The starting design is an antibody Fv modelled against the ribosomal silencing factor RsfS from Acidobacteriota. Its heavy chain covers a largely hydrophobic patch of strands and reaches toward neighbouring helical residues, where the light chain joins in. All structures and binding effects here are computed rather than measured.

The target's sequence is: MTLDSRLATVVDAARSKKAFRIRLVDVSQIASFTDTMAFMSGGSDRQNRAIAEAIEDALKLADERPISREGEANGNWVLLDYGNLVVHVMDEETRRHYNLEGLWSTGLELELPAETHPDSEVRS

The starting Fv is: VH: QVQLVQSGAEVKKPGSSVKVSCKASGYTSNIYIISWVRQAPGQGLEWIGGILVALSAANYNAKFQGRVTITVDKSTTTAYMELSSLRSEDTAVYFCARPYQLSSTEREVVWGQGTTVTVSS VL: DIQMTQSPSSLSASVGDRVTITCKASQSIDDNLAWYQQKPGKAPKFLIYAADRLASGVPDRFSGSGSGTDFTLTISSLQPEDFATYFCQQDNFGSSTFGQGTKLEIK

Backbone model:
């Protein structure tokens, strides 16, 4: 699937689990290991895992599996590496502590896909 | 307990390279950052670069771009910093450091003990 | 690159004094600012992160403030163990930069 389609899938899955402060950053001009980083937050370790699982399940439907999945034991940070896309699901304190967004601050912040109203996703 | 142990002191000639190791212990995953910082005698702290271990994704201070390579061996939990084309002004103590979260409200940065690199003719 | 400038470069103070050290960033870093304490021959000690949050085990006589470009470290009542060099750091691993340091000496 295309990168734009992957990003839309990721954002939709994250929103279904109430992820917040979702940011997409194009790093293809400043990094060699990926093209896009997605940053997002849950309010708890359990919600972070639910967000990451929703993303994995959604991409699995398109037959896409992560190259690696990493996480702190306490669930504060889950990382999904899909090659041309890396997804970070972090609680707010961990996100501020590591400040990964500052690392790639010279990347291009992308517009998020339009939020699909839950009722409007169903087409009869 | 999380701990960083660095390789021993080195004496190098100008124009050569040095590779400093930083072995992490007490870690259970690859999702962490190792930063490298140096301090010349009587001088302040200077960030060299860092690596996000899970991705082997390194980034460098522009001052060192082209002379520094930061890598990690995940199987041995050891990070490496290699600095080439050494000059006398590269004489310094080289540290590795890792941000570490003790709890939801407790933060720490774990530092290695430092590796003295002396560049002299 | 973001440049971090500390002032003063050094100061002398007595036990019990209130001390303020400032740090300026060349462009906004929001609150991504850390403070470190360093004694001769030792690795730096993490004091403050996110501009105003104390690291684990740091006494409450230390405090930080600021956001954007202007930041302050305050020691409300100096103790003998506080005589050291203090560094601010713009804290992200991709463009991290330290201030030049402030040496705090006993008067």
């Amino acid at each position: 699937m295309t990168l734009d389609s992957r990003l839309a899938t990721v954002v939709d899955a994250a929103r279904s689990k109430k992820a917040f402060r979702i940011r997409l950053v194009d790093v293809s001009q400043i990094a060699s290991f990926t093209d896009t980083m997605a940053f997002m937050s849950g309010g708890s370790d359990r919600q972070n895992r639910a967000i990451a699982e929703a993303i994995e399940d959604a991409l699995k439907l398109a037959d896409e599996r992560p190259i690696s999945r990493e996480g702190e034991a306490n669930g504060n940070w889950v990382l999904l590496d899909y090659g041309n896309l890396v997804v970070h699901v972090m609680d707010e304190e961990t996100r501020r502590h590591y400040n990964l967004e500052g690392l790639w601050s010279t990347g291009l912040e992308l517009e998020l896909p339009a939020e699909t109203h839950p009722d409007s996703e169903v087409r009869s | 307990q999380v701990q960083l142990v660095q390789s021993g002191a080195e004496v190098k000639k100008p124009g050569s390279s040095v590779k400093v190791s930083c072995k992490a212990s007490g870690y259970t995953s690859n999702i962490y950052i190792i930063s490298w910082v140096r301090q010349a005698p009587g001088q302040g702290l200077e960030w060299i670069g860092g690596i996000l271990v899970a991705l082997s994704a390194a980034n460098y201070n522009a001052k060192f771009q082209g002379r520094v390579t930061i890598t990690v061996d995940k199987s041995t939990t050891t990070a490496y910093m290699e600095l080439s084309s050494l000059r006398s002004e590269d004489t310094a103590v080289y540290f590795c450091a890792r941000p570490y979260q003790l709890s939801s409200t407790e933060r720490e940065v774990v530092w290695g003990q430092g590796t003295t690199v002396t560049v002299s003719s | 690159d973001i440049q971090m400038t500390q002032s003063p470069s050094s100061l002398s103070a007595s036990v019990g004094d209130r001390v303020t050290i400032t740090c300026k960033a060349s462009q906004s870093i929001d609150d991504n600012l850390a403070w470190y304490q360093q004694k001769p021959g030792k690795a730096p000690k993490f004091l403050i992160y996110a501009a105003d949050r104390l690291a684990s085990g740091v006494p409450d006589r230390f405090s930080g403030s600021g956001s954007g470009t202007d930041f302050t470290l305050t020691i409300s009542s100096l103790q003998p163990e506080d005589f050291a060099t203090y560094f601010c750091q713009q804290d992200n691993f991709g463009s991290s930069t330290f201030g030049q340091g402030t040496k705090l000496e006993i008067k």

Antibody residues carry H: or L: for the heavy or light chain and are numbered sequentially along each; target residues have no prefix. H:Ile31, H:Leu52 and H:Leu55 cover the patch around Trp77, Leu79 and Val86. CDR-H3 meets Glu93, His97 and Tyr98, while CDR-L3 lies against Asn99 and Leu103. Each step alters the template, meaning the best design so far.

What happens when H:L52K puts a charge in CDR-H2? The variant underperforms the start by a wide margin in silico. Leucine rests against Trp77, whereas the lysine version cannot be placed reliably on the target. The likely problem is the cost of burying a charge among hydrophobic side chains.

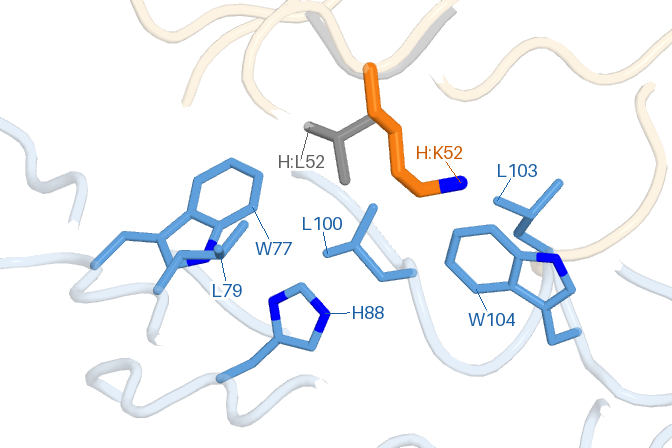
H:L52K is overlaid on the earlier pose near Trp77, Leu100 and Trp104, with the old side chain gray, the new one orange and target residues blue. Only one of the repeated predictions is pictured each time, with dashes for its possible hydrogen bonds; a bond that most other predictions lack is treated as absent in the text.

Does moving a methyl branch in CDR-H1, with H:I31L, matter? Yes: it outperforms the start in silico and becomes the template. Leucine keeps Glu70, Trp77 and Leu79 but releases Gly71 and Glu72, and the backbone of H:Asn30 gains a hydrogen bond to Glu70. Some packing is lost elsewhere, so the benefit may come from a better-seated loop.

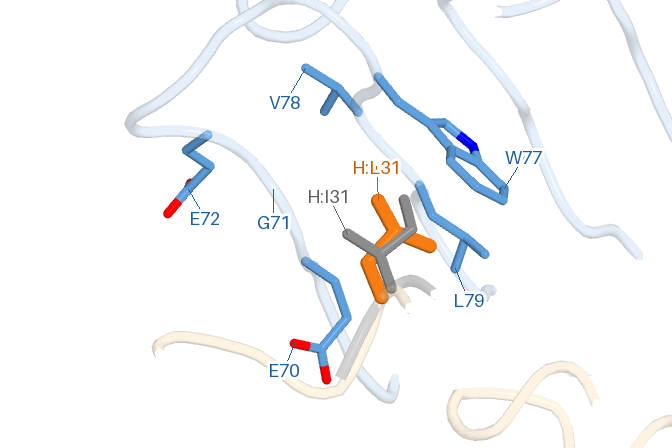
H:I31L is shown with Glu70, Gly71, Trp77 and Leu79.

How about the opposite swap in CDR-H2, H:L55I? The computed result is about level, and the template stays. Isoleucine meets Phe33, Leu79 and Val86 just as leucine does, and adds Asp81. Either shape seems adequate for this hydrophobic spot.

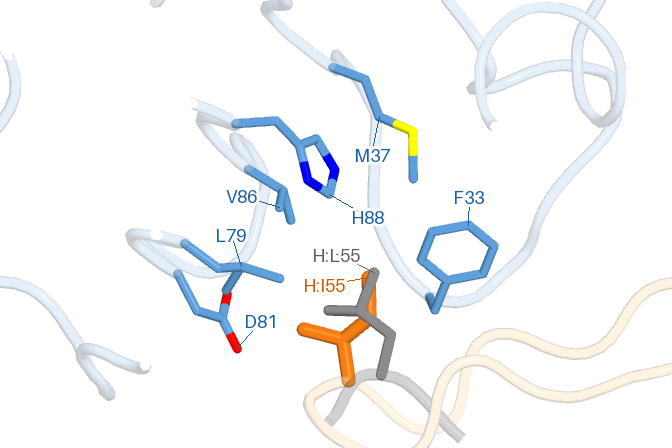
H:L55I is shown among Phe33, Leu79, Asp81 and Val86.

What does a polar but uncharged side chain do, as in H:L52Q? It heavily underperforms the template in silico. Leucine here contacts Trp77 and Leu100; glutamine keeps Leu100, reaches Leu103 and hydrogen-bonds to Trp104, but leaves Trp77. The antibody shifts, and the H:Asn30 bond to Glu70 breaks. A new hydrogen bond apparently cannot replace hydrophobic cover over Trp77.

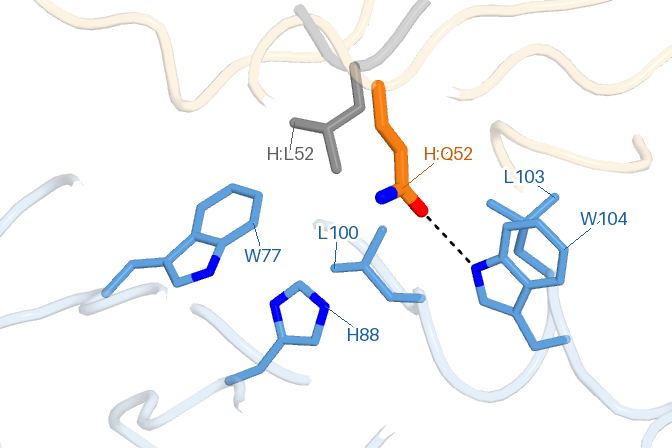
H:L52Q appears with Trp77, Leu100, Leu103 and Trp104.

What if L:G94V adds a side chain in CDR-L3? This swap outperforms the template in silico and is carried forward. Glycine only grazes Tyr98, while valine nestles against Asn99, Gly102 and Leu103. It probably fills vacant space beside the helix, where Gly102, having no side chain, allows a close approach.

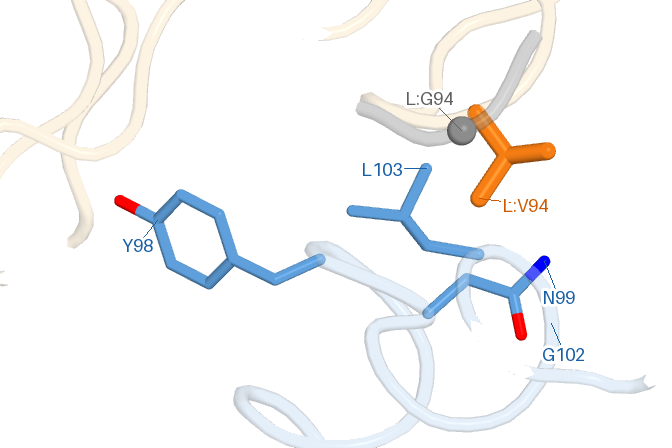
L:G94V is shown beside Tyr98, Asn99, Gly102 and Leu103.

And if H:A54G takes one away in CDR-H2? In silico, the variant underperforms sharply. Alanine makes only glancing contact with Glu70 and Leu79, and glycine with Glu70 alone. Yet losses spread to the H:Asn30 bond to Glu70, the H:Arg107 salt bridge to Glu93 and the L:Val94 contact with Asn99. Glycine's flexibility may unsettle the loop and the fit around it.

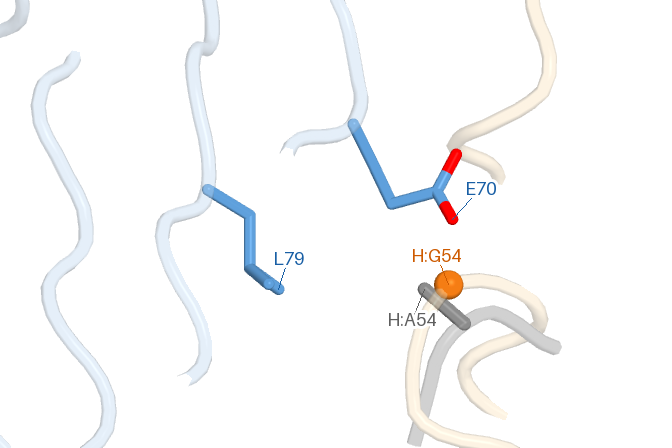
H:A54G is drawn with Glu70 and Leu79.

How does H:Y100R, trading a ring for a long charged side chain in CDR-H3, fare? It outperforms the template in silico and replaces it. Tyrosine merely brushes Tyr98, whereas arginine lies against His97 and makes a backbone hydrogen bond to it. H:Gln101 gains a hydrogen bond to Tyr98 and H:Leu102 meets Glu93 and Thr94, although H:Arg107 lets go of Glu93 and His97. The gain may owe more to this rearrangement along the helix than to charge.

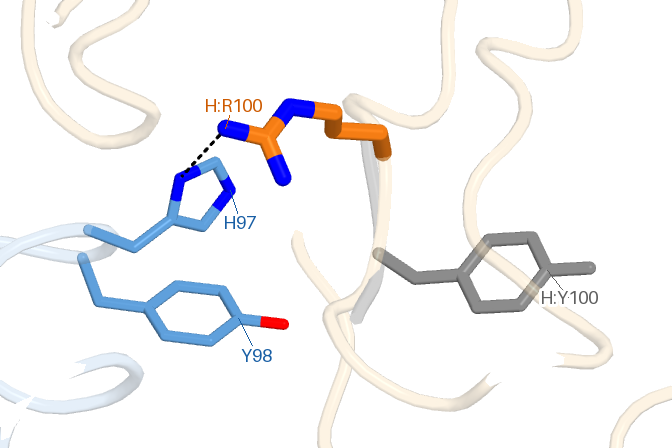
H:Y100R is shown next to His97 and Tyr98.

What comes of an aromatic ring in CDR-H1, through H:S29F? It underperforms by a long way in silico. Serine sits lightly against Glu70 and Gly71, but phenylalanine finds no lasting partner. H:Asn30 also loses its bond to Glu70, and H:Leu31 comes off Trp77 and Leu79, suggesting that the bulky ring displaces the loop.

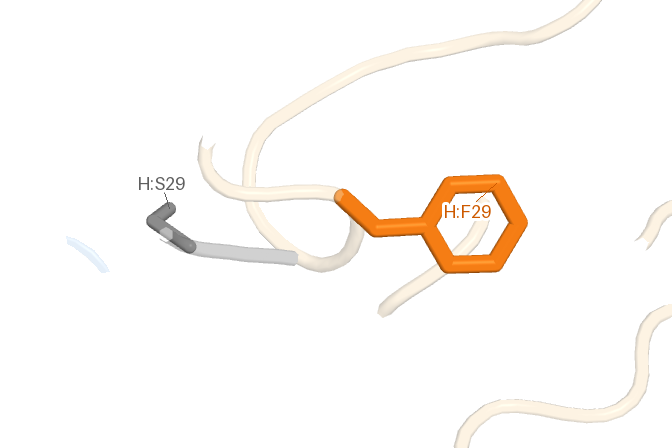
H:S29F is shown with the earlier binder overlaid on the new pose and no target residue near enough to draw.

Does H:P99E, an acid in place of a CDR-H3 proline, change things? It roughly matches the template in silico and is not kept. Proline has no consistent contact at this point, while glutamate touches and hydrogen-bonds to His97. H:Gln101 trades its existing bond to Tyr98 for backbone bonds to Asn76 and Tyr98, and H:Leu102 leaves Glu93 and Thr94. Gains and losses plausibly cancel.

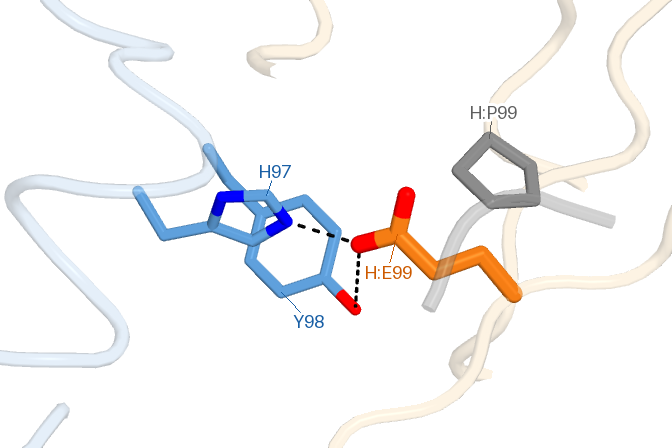
H:P99E appears alongside His97 and Tyr98.

What about a hydrophobic residue farther along that loop, H:S103I? The prediction hardly moves, so serine stays. Its faint contact with Asn76 gives way to isoleucine resting on Asn74, and H:Gln101 loses its hydrogen bond to Tyr98. This polar target loop probably offers a greasy side chain little reward.

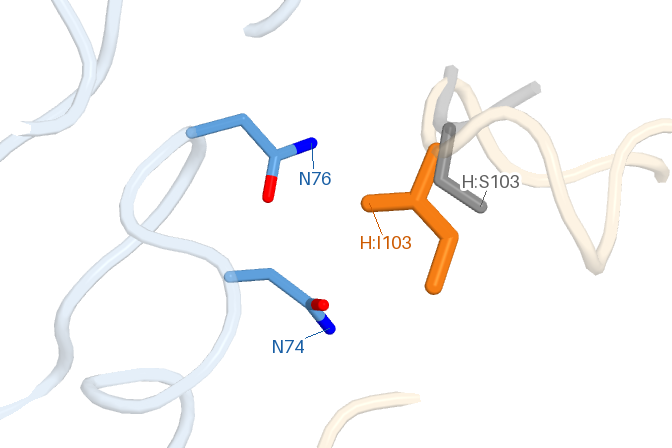
H:S103I is drawn with Asn74 and Asn76.

How does the hydrophobic patch take a larger residue, H:L55F? The swap strongly underperforms in silico. Phenylalanine retains leucine's partners, Phe33, Leu79 and Val86, and adds Met37 and His88, while H:Ala57 loses Phe33. These contacts alone do not explain so large a drop. Since isoleucine is tolerated, crowding by the ring is a reasonable guess.

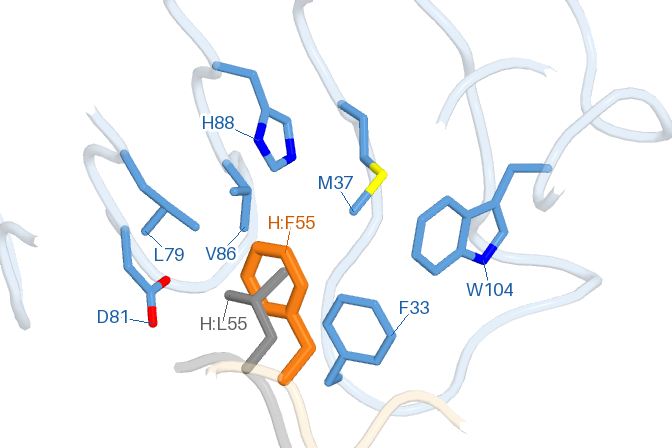
H:L55F is shown among Phe33, Met37, Leu79, Val86 and His88.

Does a negative charge near Arg96, from L:N32D in CDR-L1, make a difference? The variant is on a par with the template in silico and is left behind. Asparagine skims Arg96, and aspartate skims both Arg96 and His97. No salt bridge appears, perhaps because the position is too peripheral.

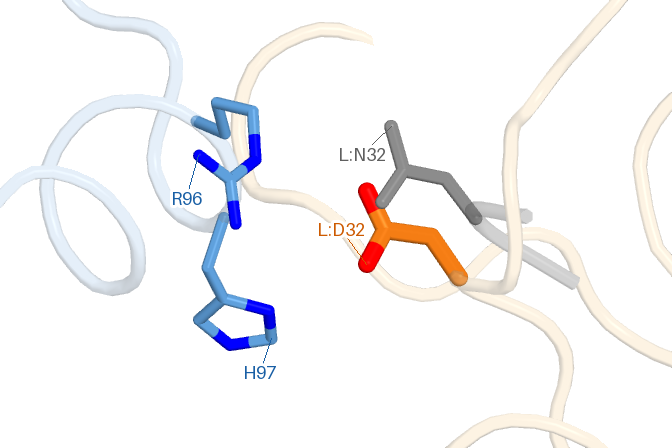
L:N32D appears with Arg96 and His97.

What happens when H:L52Y/H:P99E/H:Q101P changes CDR-H2 and CDR-H3 together? The combination outperforms the template in silico, and all three swaps are adopted. H:Tyr52 keeps leucine's contact with Trp77, extends to Leu100 and Leu103, and hydrogen-bonds to the backbone of Tyr98. Unlike lysine or glutamine, it offers a broad hydrophobic ring along with its polar tip, which may be why it fits.

H:Glu99 hydrogen-bonds to His97 and Tyr98, where proline had no stable partner, and H:Pro101 replaces glutamine's hydrogen bond to Tyr98 with packing. Nearby, H:Ser103 gains a backbone bond to Asn76 and H:Arg107 recovers its salt bridge to Glu93, while H:Leu102 withdraws from the helix. No single swap can take the credit: H:P99E alone is neutral, and the others are not tested separately.

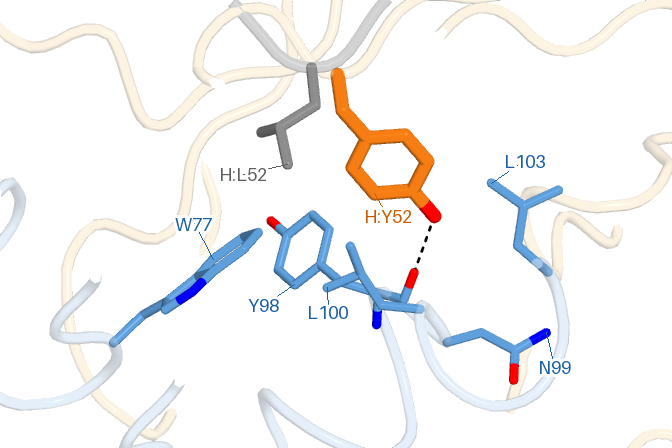
H:L52Y is shown with Trp77, Tyr98, Leu100 and Leu103.

What is the effect of replacing an acid with a ring in CDR-L3, L:D91Y? It markedly underperforms in silico, leaving the template unchanged. Both residues make only marginal contact with His97, but with tyrosine the antibody moves on the target. H:Tyr52 loses Leu103 and its bond to the Tyr98 backbone, and H:Glu99 loses its own bond to Tyr98. The large drop looks indirect, possibly because the ring disturbs neighbouring loops.

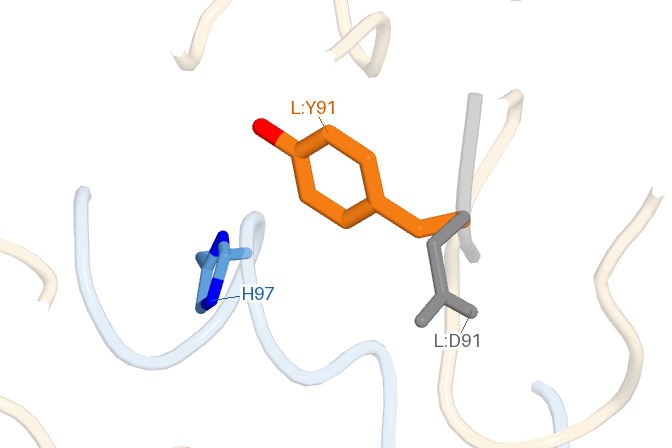
L:D91Y is drawn beside His97.

The best design overall combines H:I31L/H:L52Y/H:P99E/H:Y100R/H:Q101P with L:G94V. It far outperforms the start in silico, and its interface is predicted with confidence.

Its sequence is: VH: QVQLVQSGAEVKKPGSSVKVSCKASGYTSNLYIISWVRQAPGQGLEWIGGIYVALSAANYNAKFQGRVTITVDKSTTTAYMELSSLRSEDTAVYFCARERPLSSTEREVVWGQGTTVTVSS VL: DIQMTQSPSSLSASVGDRVTITCKASQSIDDNLAWYQQKPGKAPKFLIYAADRLASGVPDRFSGSGSGTDFTLTISSLQPEDFATYFCQQDNFVSSTFGQGTKLEIK

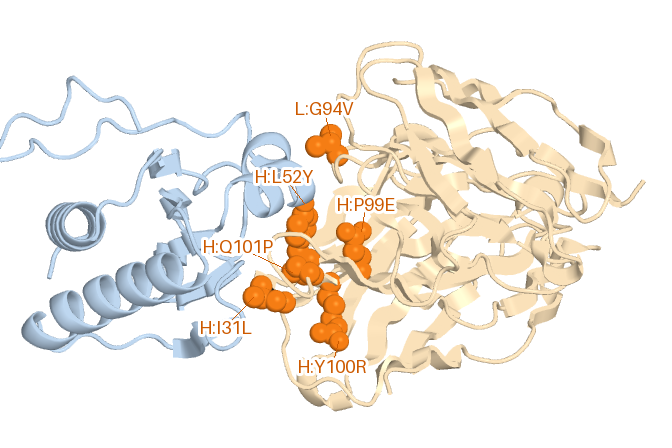
The final complex shows the target in pale blue, the antibody in pale orange and side chains that differ from the start as orange spheres.

So what does RsfS want from a binder? The predictions favor well-fitted hydrophobic cover over Trp77, Leu79 and Phe33: leucine at H:31, leucine or isoleucine at H:55, and a residue at H:52 that stays on Trp77, which is tyrosine in the best combination. They also favor valine at L:94 against Leu103. Around this core, the preferred design uses polar partners, with H:Ser29 and H:Asn30 bonding to Glu70 and H:Arg107 pairing with Glu93. Near His97 and Tyr98, it has arginine at H:100, flanked by a hydrogen-bonding glutamate and a closely packed proline.

The predictions argue against lysine or glutamine at H:52, phenylalanine at H:29 or H:55, glycine at H:54 and tyrosine at L:91. Several of these positions scarcely meet the target before the swap, so a residue with little direct contact may still help hold the interface in place.